Q: What surface of the target does this binder cover?

A: It covers a largely helical patch, where nonpolar side chains mix with charged ones, on an ArnR1-like winged helix-turn-helix domain-containing protein from Methanobrevibacter. All structures and outcomes here are computed, with effects judged at the predicted interface, and none is measured.

Q: The target sequence is: MDQDIIKYISFVKMSKHRTKVLYSLEEENRVNESKLKRPSEISHETQMPLSDVSRALRGLKENSLVKCLNEDEKQGRLYELTKLGKKVLKNI

The starting minibinder, 72 residues long, is: SVADYEFFFARLRFRGRRLHVALVKRRDSPRYEIALVFLVGNPNGEHPLTPAERAELLREARRIVLAQLAAQ

A model of the two together, with the target as the first chain:
Amino acid sequence: MDQDIIKYISFVKMSKHRTKVLYSLEEENRVNESKLKRPSEISHETQMPLSDVSRALRGLKENSLVKCLNEDEKQGRLYELTKLGKKVLKNI
Amino acid sequence: SVADYEFFFARLRFRGRRLHVALVKRRDSPRYEIALVFLVGNPNGEHPLTPAERAELLREARRIVLAQLAAQ
């Protein structure tokens, strides 16, 4: 059994916010079939306050479950699931 | 396989700090293990513990989880 996957699953399951954000990122953006989303888009889809979305994304990013494609920008940051994030989501 | 594991969560005061603990066990085993420990309110890093602290925390967290299960 992969001990690291159990730890990442636990990390997500501890927080409803982390769970909601991961599920939002699994859904495709209808316009371009991309799963890249801004925090405001995730906030709208999950009905979570933007501050809670941002906090969840920070934790998920620090645990390599999501990645930010344009970290240098202060606005319009784009997030997507990593391979590990997809694996974790399939197991929750 | 992940399907062979059960996940449990407890919040408790431990050595003056509020911790949020994830416990796991295999479905076919009575033995619980700590998978993850966070300081309540700090989502950004696992709370470090010595081996002795980890053993003590496991006993306390397990007690809470068993009490919750018995109350269901």

How do they meet?

A: Three binder strands lie across target Ile6, Lys7, Ile9, Ser10, Phe11, Lys13 and Met14. From the binder's loops, Val2 touches target Ile9 and Asn91, and Glu46 forms a salt bridge with target Lys7.

Q: The first round changes binder Asn44 to Ser. What happens?

A: The predicted effect is neutral. Both side chains only graze target Glu62 from this loop, so there seems little to gain or lose. The starting design remains the incumbent, the best so far.

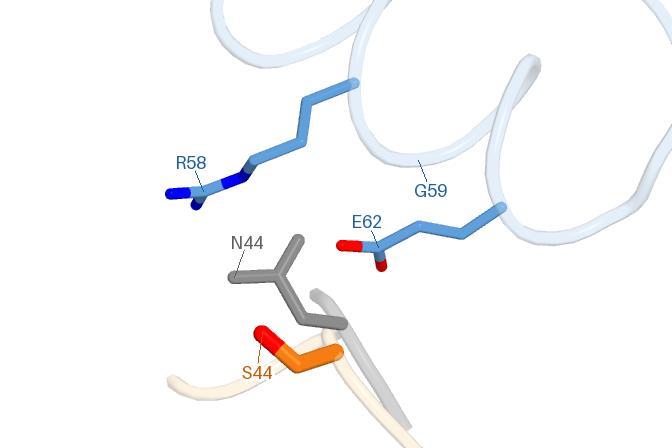
Binder Asn44 to Ser, with the old side chain gray, the new one orange, and target Arg58, Gly59 and Glu62 blue. The close-ups each come from a single predicted structure, whose polar contacts are dashed; only those that persist from model to model count as bonds in the text.

Q: What about His20 to Ala, on the binder's second strand?

A: The modelled interaction gets weaker. Histidine rests against target Met14, which alanine hardly reaches, probably leaving that nonpolar side chain less covered.

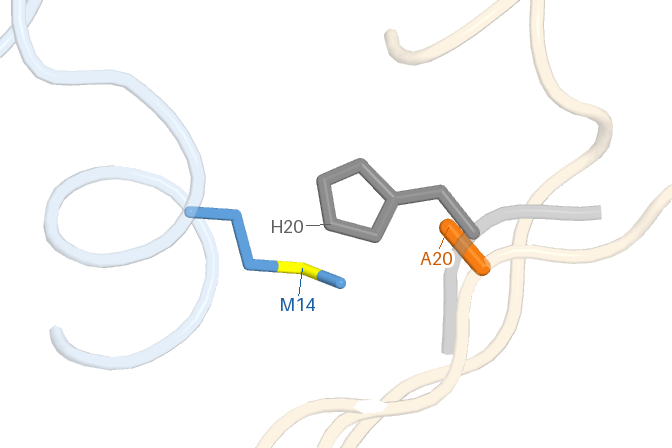
Binder His20 to Ala, beside target Met14.

Q: And Ala35 to Phe, on its third strand?

A: The predicted effect is strongly negative. Alanine lightly brushes target Ile6, Lys7 and Ser10, and with phenylalanine the binder cannot be placed reliably. There may be no room for a ring here.

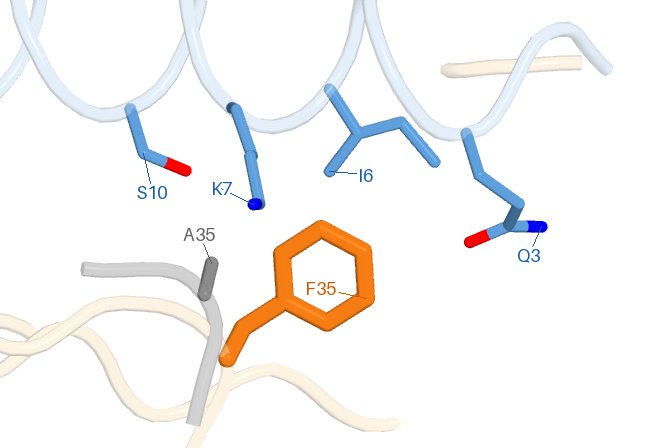
Binder Ala35 to Phe, near target Gln3, Ile6, Lys7 and Ser10.

Q: How does binder His20 to Phe fare?

A: It is predicted to weaken binding. Phenylalanine lies against target Met14 just as histidine does, so the contacts do not explain the loss.

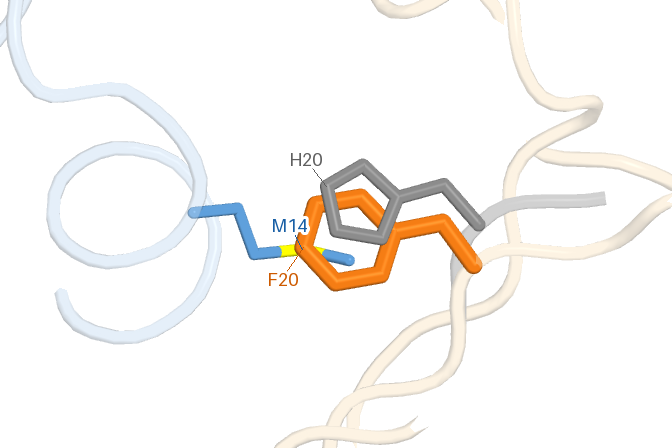
Binder His20 to Phe, with target Met14.

Q: What does Phe7 to Pro do on the binder's first strand?

A: The modelled interaction gets much weaker. The original ring spans target Ile6, Ile9 and Lys13, while the variant has no dependable bound arrangement. Proline removes that broad surface and, lacking a backbone NH, may also disrupt the strand.

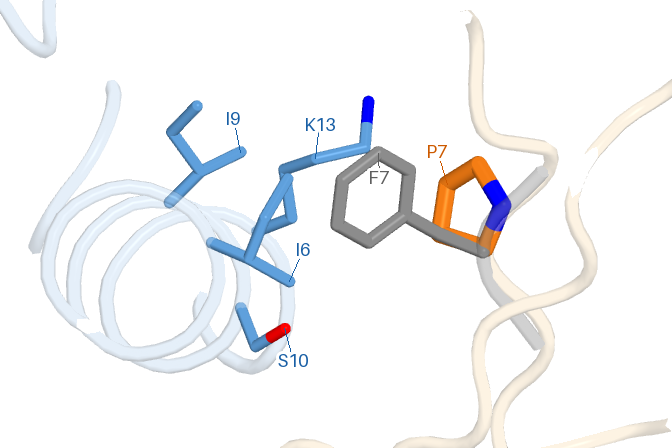
Binder Phe7 to Pro, overlaid on the earlier pose with target Ile6, Ile9, Ser10 and Lys13.

Q: Suppose binder Ala22 to Ile and Glu33 to Ile come together?

A: The pair is predicted to weaken binding greatly. In the incumbent, these strand positions only skim the target, Ala22 at target Met14 and Glu33 at target Gln3. The variant's placement is uncertain. Crowding is possible, but neither substitution can be blamed individually.

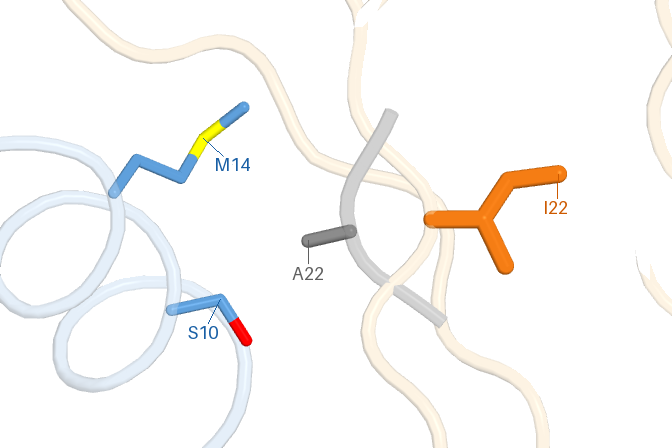
Binder Ala22 to Ile, overlaid on the earlier pose with target Ser10 and Met14.

Q: What follows from Pro43 to Glu, in a binder loop?

A: The predicted effect is positive, and this becomes the incumbent. Proline makes only glancing contact with target Phe11 and Arg18, whereas glutamate forms a salt bridge with that arginine. Pairing opposite charges probably explains the gain, though a backbone hydrogen bond also appears between binder Ser1 and target Asp2.

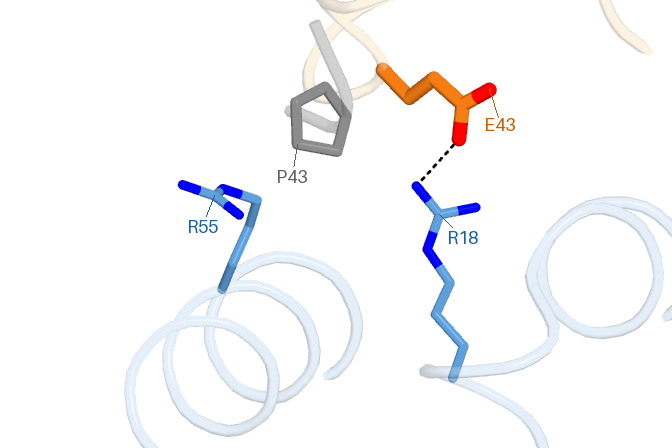
Binder Pro43 to Glu, near target Arg18 and Arg55.

Q: And binder His20 to Asn?

A: This substitution is predicted to weaken binding. Asparagine still touches target Met14, so the cause is unclear. Since alanine and phenylalanine also fall short, histidine's particular combination of shape and polarity may suit the site.

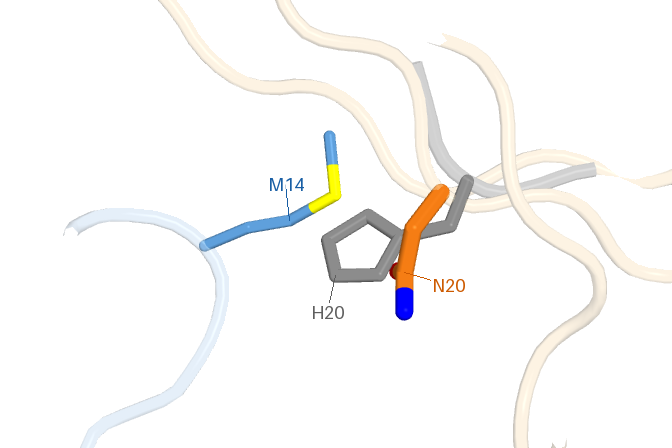
Binder His20 to Asn, next to target Met14.

Q: What about Val24 to Ile with Phe38 to Met, on the binder's second and third strands?

A: The modelled interaction gets stronger, and both join Glu43 in the incumbent. Position 24 still meets target Ile6, and position 38 still meets target Phe11 and Met14. Binder Asn42 gains a backbone hydrogen bond to target Arg18, while binder Asn44 gains one to target Asn63 and settles against target Glu62. The bond from binder Ser1 disappears. Flexible methionine might let the nearby loop sit closer, but the credit belongs to the pair.

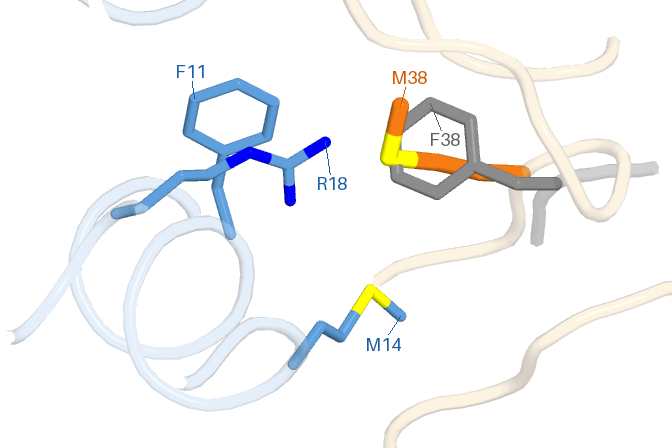
Binder Phe38 to Met, with target Phe11, Met14 and Arg18.

Q: How does a round with binder Ala22 to Asp and Glu43 to Val go?

A: Its predicted effect is sharply negative, with no trustworthy placement of the binder. Valine cannot keep glutamate's salt bridge to target Arg18, and the contact with target Arg55 may suffer too. Aspartate puts a charge where alanine sits lightly by target Ser10 and Met14. Either change could be costly.

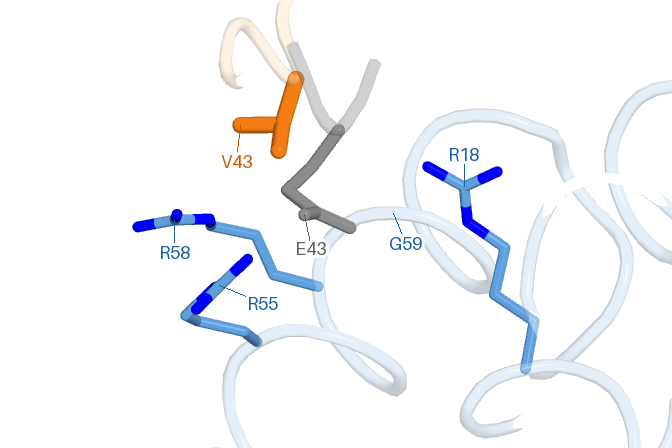
Binder Glu43 to Val, overlaid on the earlier pose with target Arg18, Arg55, Arg58 and Gly59.

Q: And binder Val2 to Tyr with Leu36 to Asn?

A: The modelled interaction gets far weaker. Tyrosine keeps valine's contacts with target Met1, Ile9 and Asn91 and adds target Ile5. On the third strand, leucine covers target Lys7, Ser10, Phe11 and Met14, whereas asparagine rests only against that methionine and hydrogen bonds to the lysine's backbone. Among other shifts, binder Tyr5 loses target Ile6. Losing central nonpolar coverage plausibly outweighs the additions, although neither substitution is isolated.

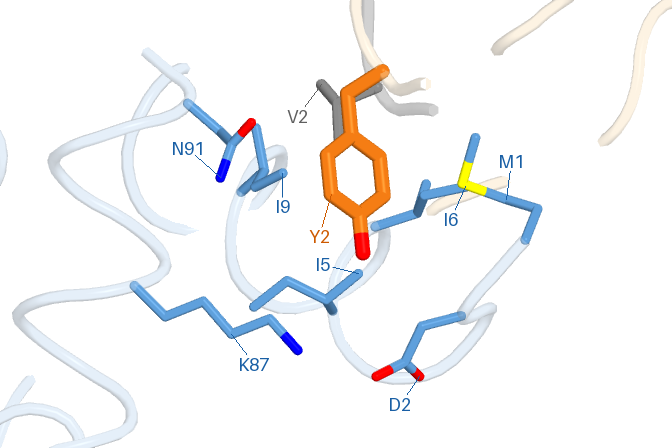
Binder Val2 to Tyr, among target residues including Met1, Ile5, Ile9 and Asn91.

Q: What comes of binder Ala35 to Gln?

A: It is predicted to weaken binding severely, leaving the bound arrangement in doubt. Polar glutamine and nonpolar phenylalanine both fare badly, which suggests that the space by target Ile6, Lys7 and Ser10 limits size.

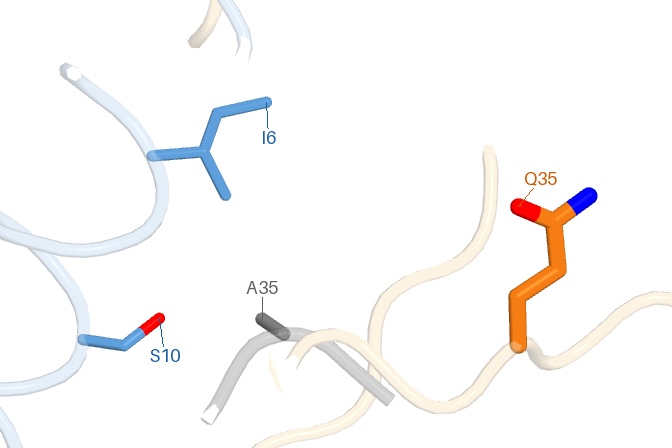
Binder Ala35 to Gln, overlaid on the earlier pose with target Ile6 and Ser10.

Q: What about binder Met38 to Ile with Glu46 to Asp?

A: The modelled interaction is about unchanged, so the incumbent stays. Isoleucine keeps the contacts with target Phe11 and Met14, and aspartate keeps the salt bridge to target Lys7. Preserving each side chain's character seems sufficient, even though binder Asn42 loses its backbone hydrogen bond.

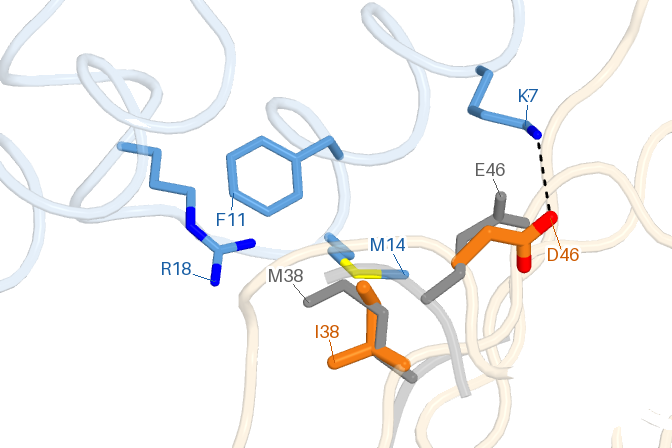
Binder Met38 to Ile and Glu46 to Asp, with target Lys7, Phe11, Met14 and Arg18.

Q: And binder Met38 to Gln?

A: The predicted effect is negative. Glutamine still meets target Phe11 and Met14 and adds a hydrogen bond to target Arg18, which also trades a backbone bond with binder Asn42 for one with binder Glu43. Burying a polar amide against nonpolar neighbours probably costs more than the new bonding returns.

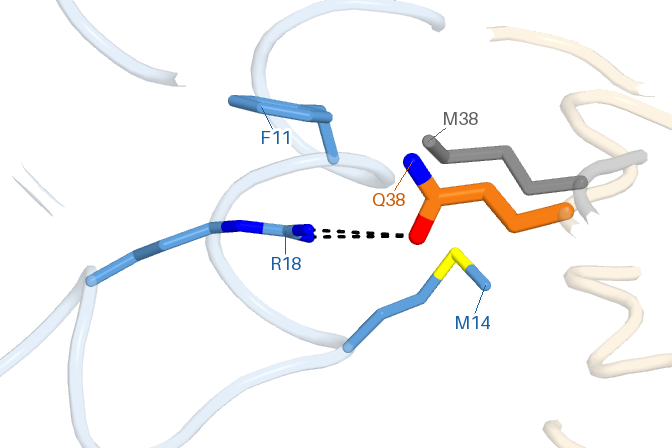
Binder Met38 to Gln, beside target Phe11, Met14 and Arg18.

Q: How do binder Phe9 to Val and Glu46 to Ser fare together?

A: They are predicted to weaken binding substantially. On the first strand, phenylalanine covers target Lys13 and Met14, while valine scarcely reaches the methionine. Serine gives up the salt bridge to target Lys7, and binder Asn42 and Asn44 lose their backbone bonds to the target. Both shorter side chains may contribute.

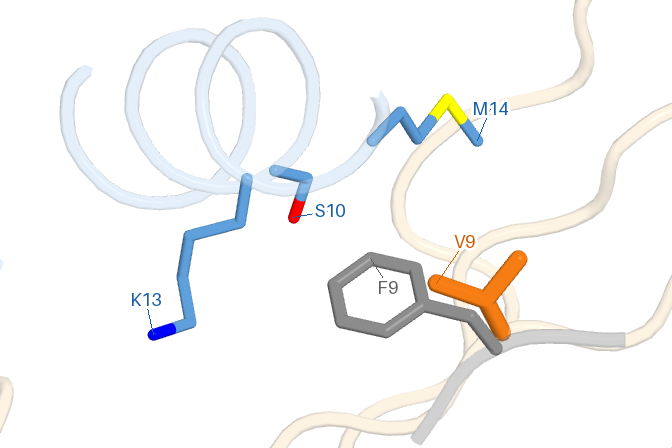
Binder Phe9 to Val, near target Ser10, Lys13 and Met14.

Q: What does binder Asn44 to Phe do?

A: The predicted effect is roughly neutral, and the incumbent stands. The ring adds contact with target Arg58 while retaining the contact with target Glu62 and the backbone bond to target Asn63. This loop position apparently accepts bulk without rewarding it.

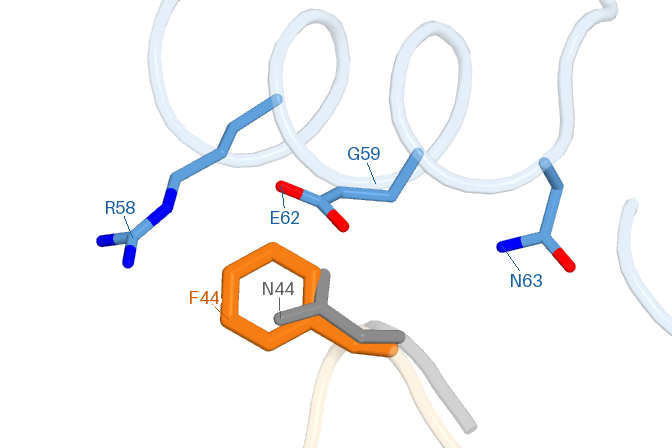
Binder Asn44 to Phe, with target Arg58, Gly59, Glu62 and Asn63.

Q: And binder Asn44 to Thr?

A: This is predicted to strengthen binding, and Thr44 enters the incumbent. The contacts do not show why: those with target Glu62 and Asn63 persist, and binder Asn42 loses its bond to target Arg18. Threonine's branching near the backbone might steady the loop.

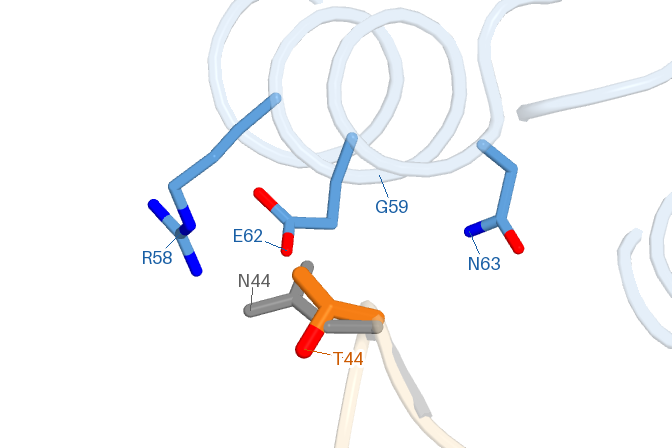
Binder Asn44 to Thr, beside target Arg58, Gly59, Glu62 and Asn63.

Q: What happens with binder Thr44 to Ser?

A: The modelled interaction stays much the same, so threonine is kept. Serine retains its contacts and adds a hydrogen bond to target Glu62, and the bond from binder Asn42 returns. Such bonds may gain little because they compete with water.

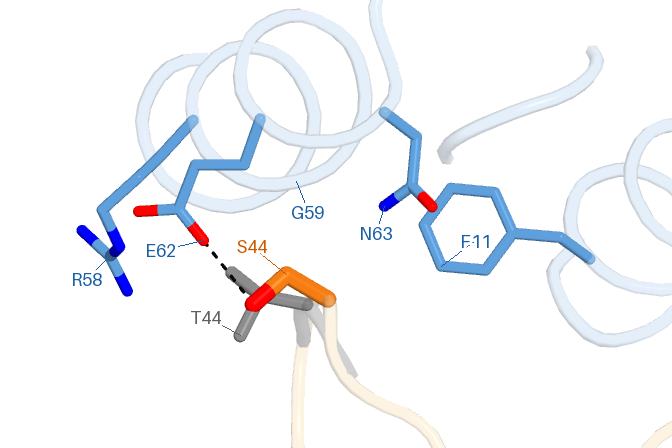
Binder Thr44 to Ser, near target Phe11, Arg58, Gly59, Glu62 and Asn63.

Q: And binder Phe7 to Asn?

A: The predicted effect is heavily negative, and the binder's position becomes unreliable. A small amide is unlikely to replace the ring across target Ile6, Ile9 and Lys13. Together with proline's result, this points to the large nonpolar side chain itself as important.

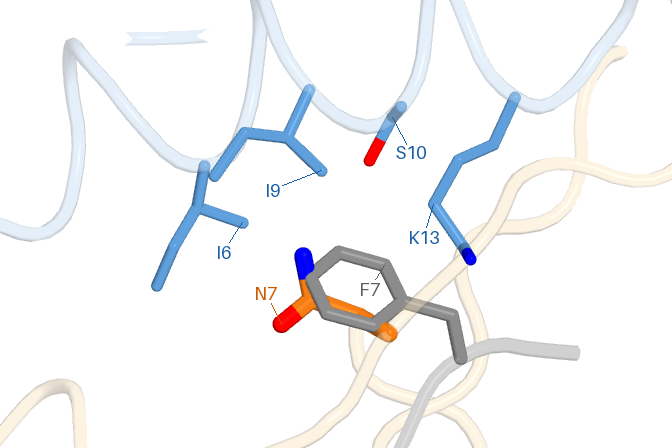
Binder Phe7 to Asn, overlaid on the earlier pose with target Ile6, Ile9, Ser10 and Lys13.

Q: Which design is best overall?

A: The one carrying Val24 to Ile, Phe38 to Met, Pro43 to Glu and Asn44 to Thr. Its modelled interaction is far stronger than the starting design's, and its interface is predicted with confidence.

Its sequence is: SVADYEFFFARLRFRGRRLHVALIKRRDSPRYEIALVMLVGNETGEHPLTPAERAELLREARRIVLAQLAAQ

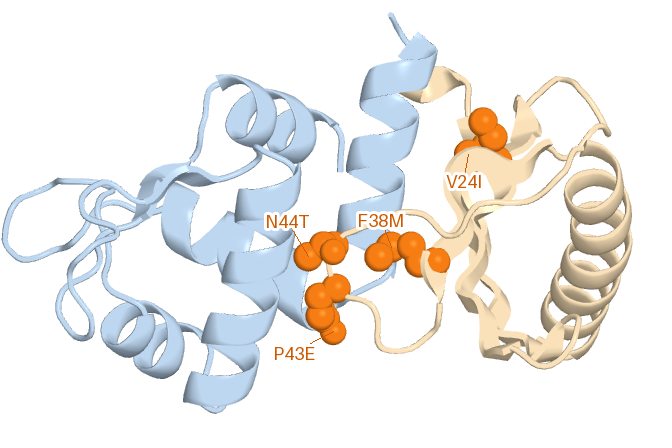
The whole final complex, with the target pale blue, the binder pale orange and side chains that differ from the start as orange spheres.

Q: So what does this target want from a binder?

A: The predictions favor a largely nonpolar sheet over target Ile6, Ile9, Phe11 and Met14. On the binder, that means an aromatic ring at position 7, histidine at 20, little bulk at 35 and a nonpolar side chain such as methionine at 38. Binder Phe9, Ala22, Ile24 and Leu36 also look worth keeping, though their evidence comes from paired substitutions.

In the binder's loops, the predictions favor acidic residues at 43 and 46, facing target Arg18 and Lys7 respectively. Threonine suits position 44, with serine about equal, when that loop lies against target Glu62 and Asn63. They disfavor enlarging the binder's alanines at the interface, shrinking the phenylalanines on its first strand, and trading central nonpolar side chains for polar ones, even when a new hydrogen bond results.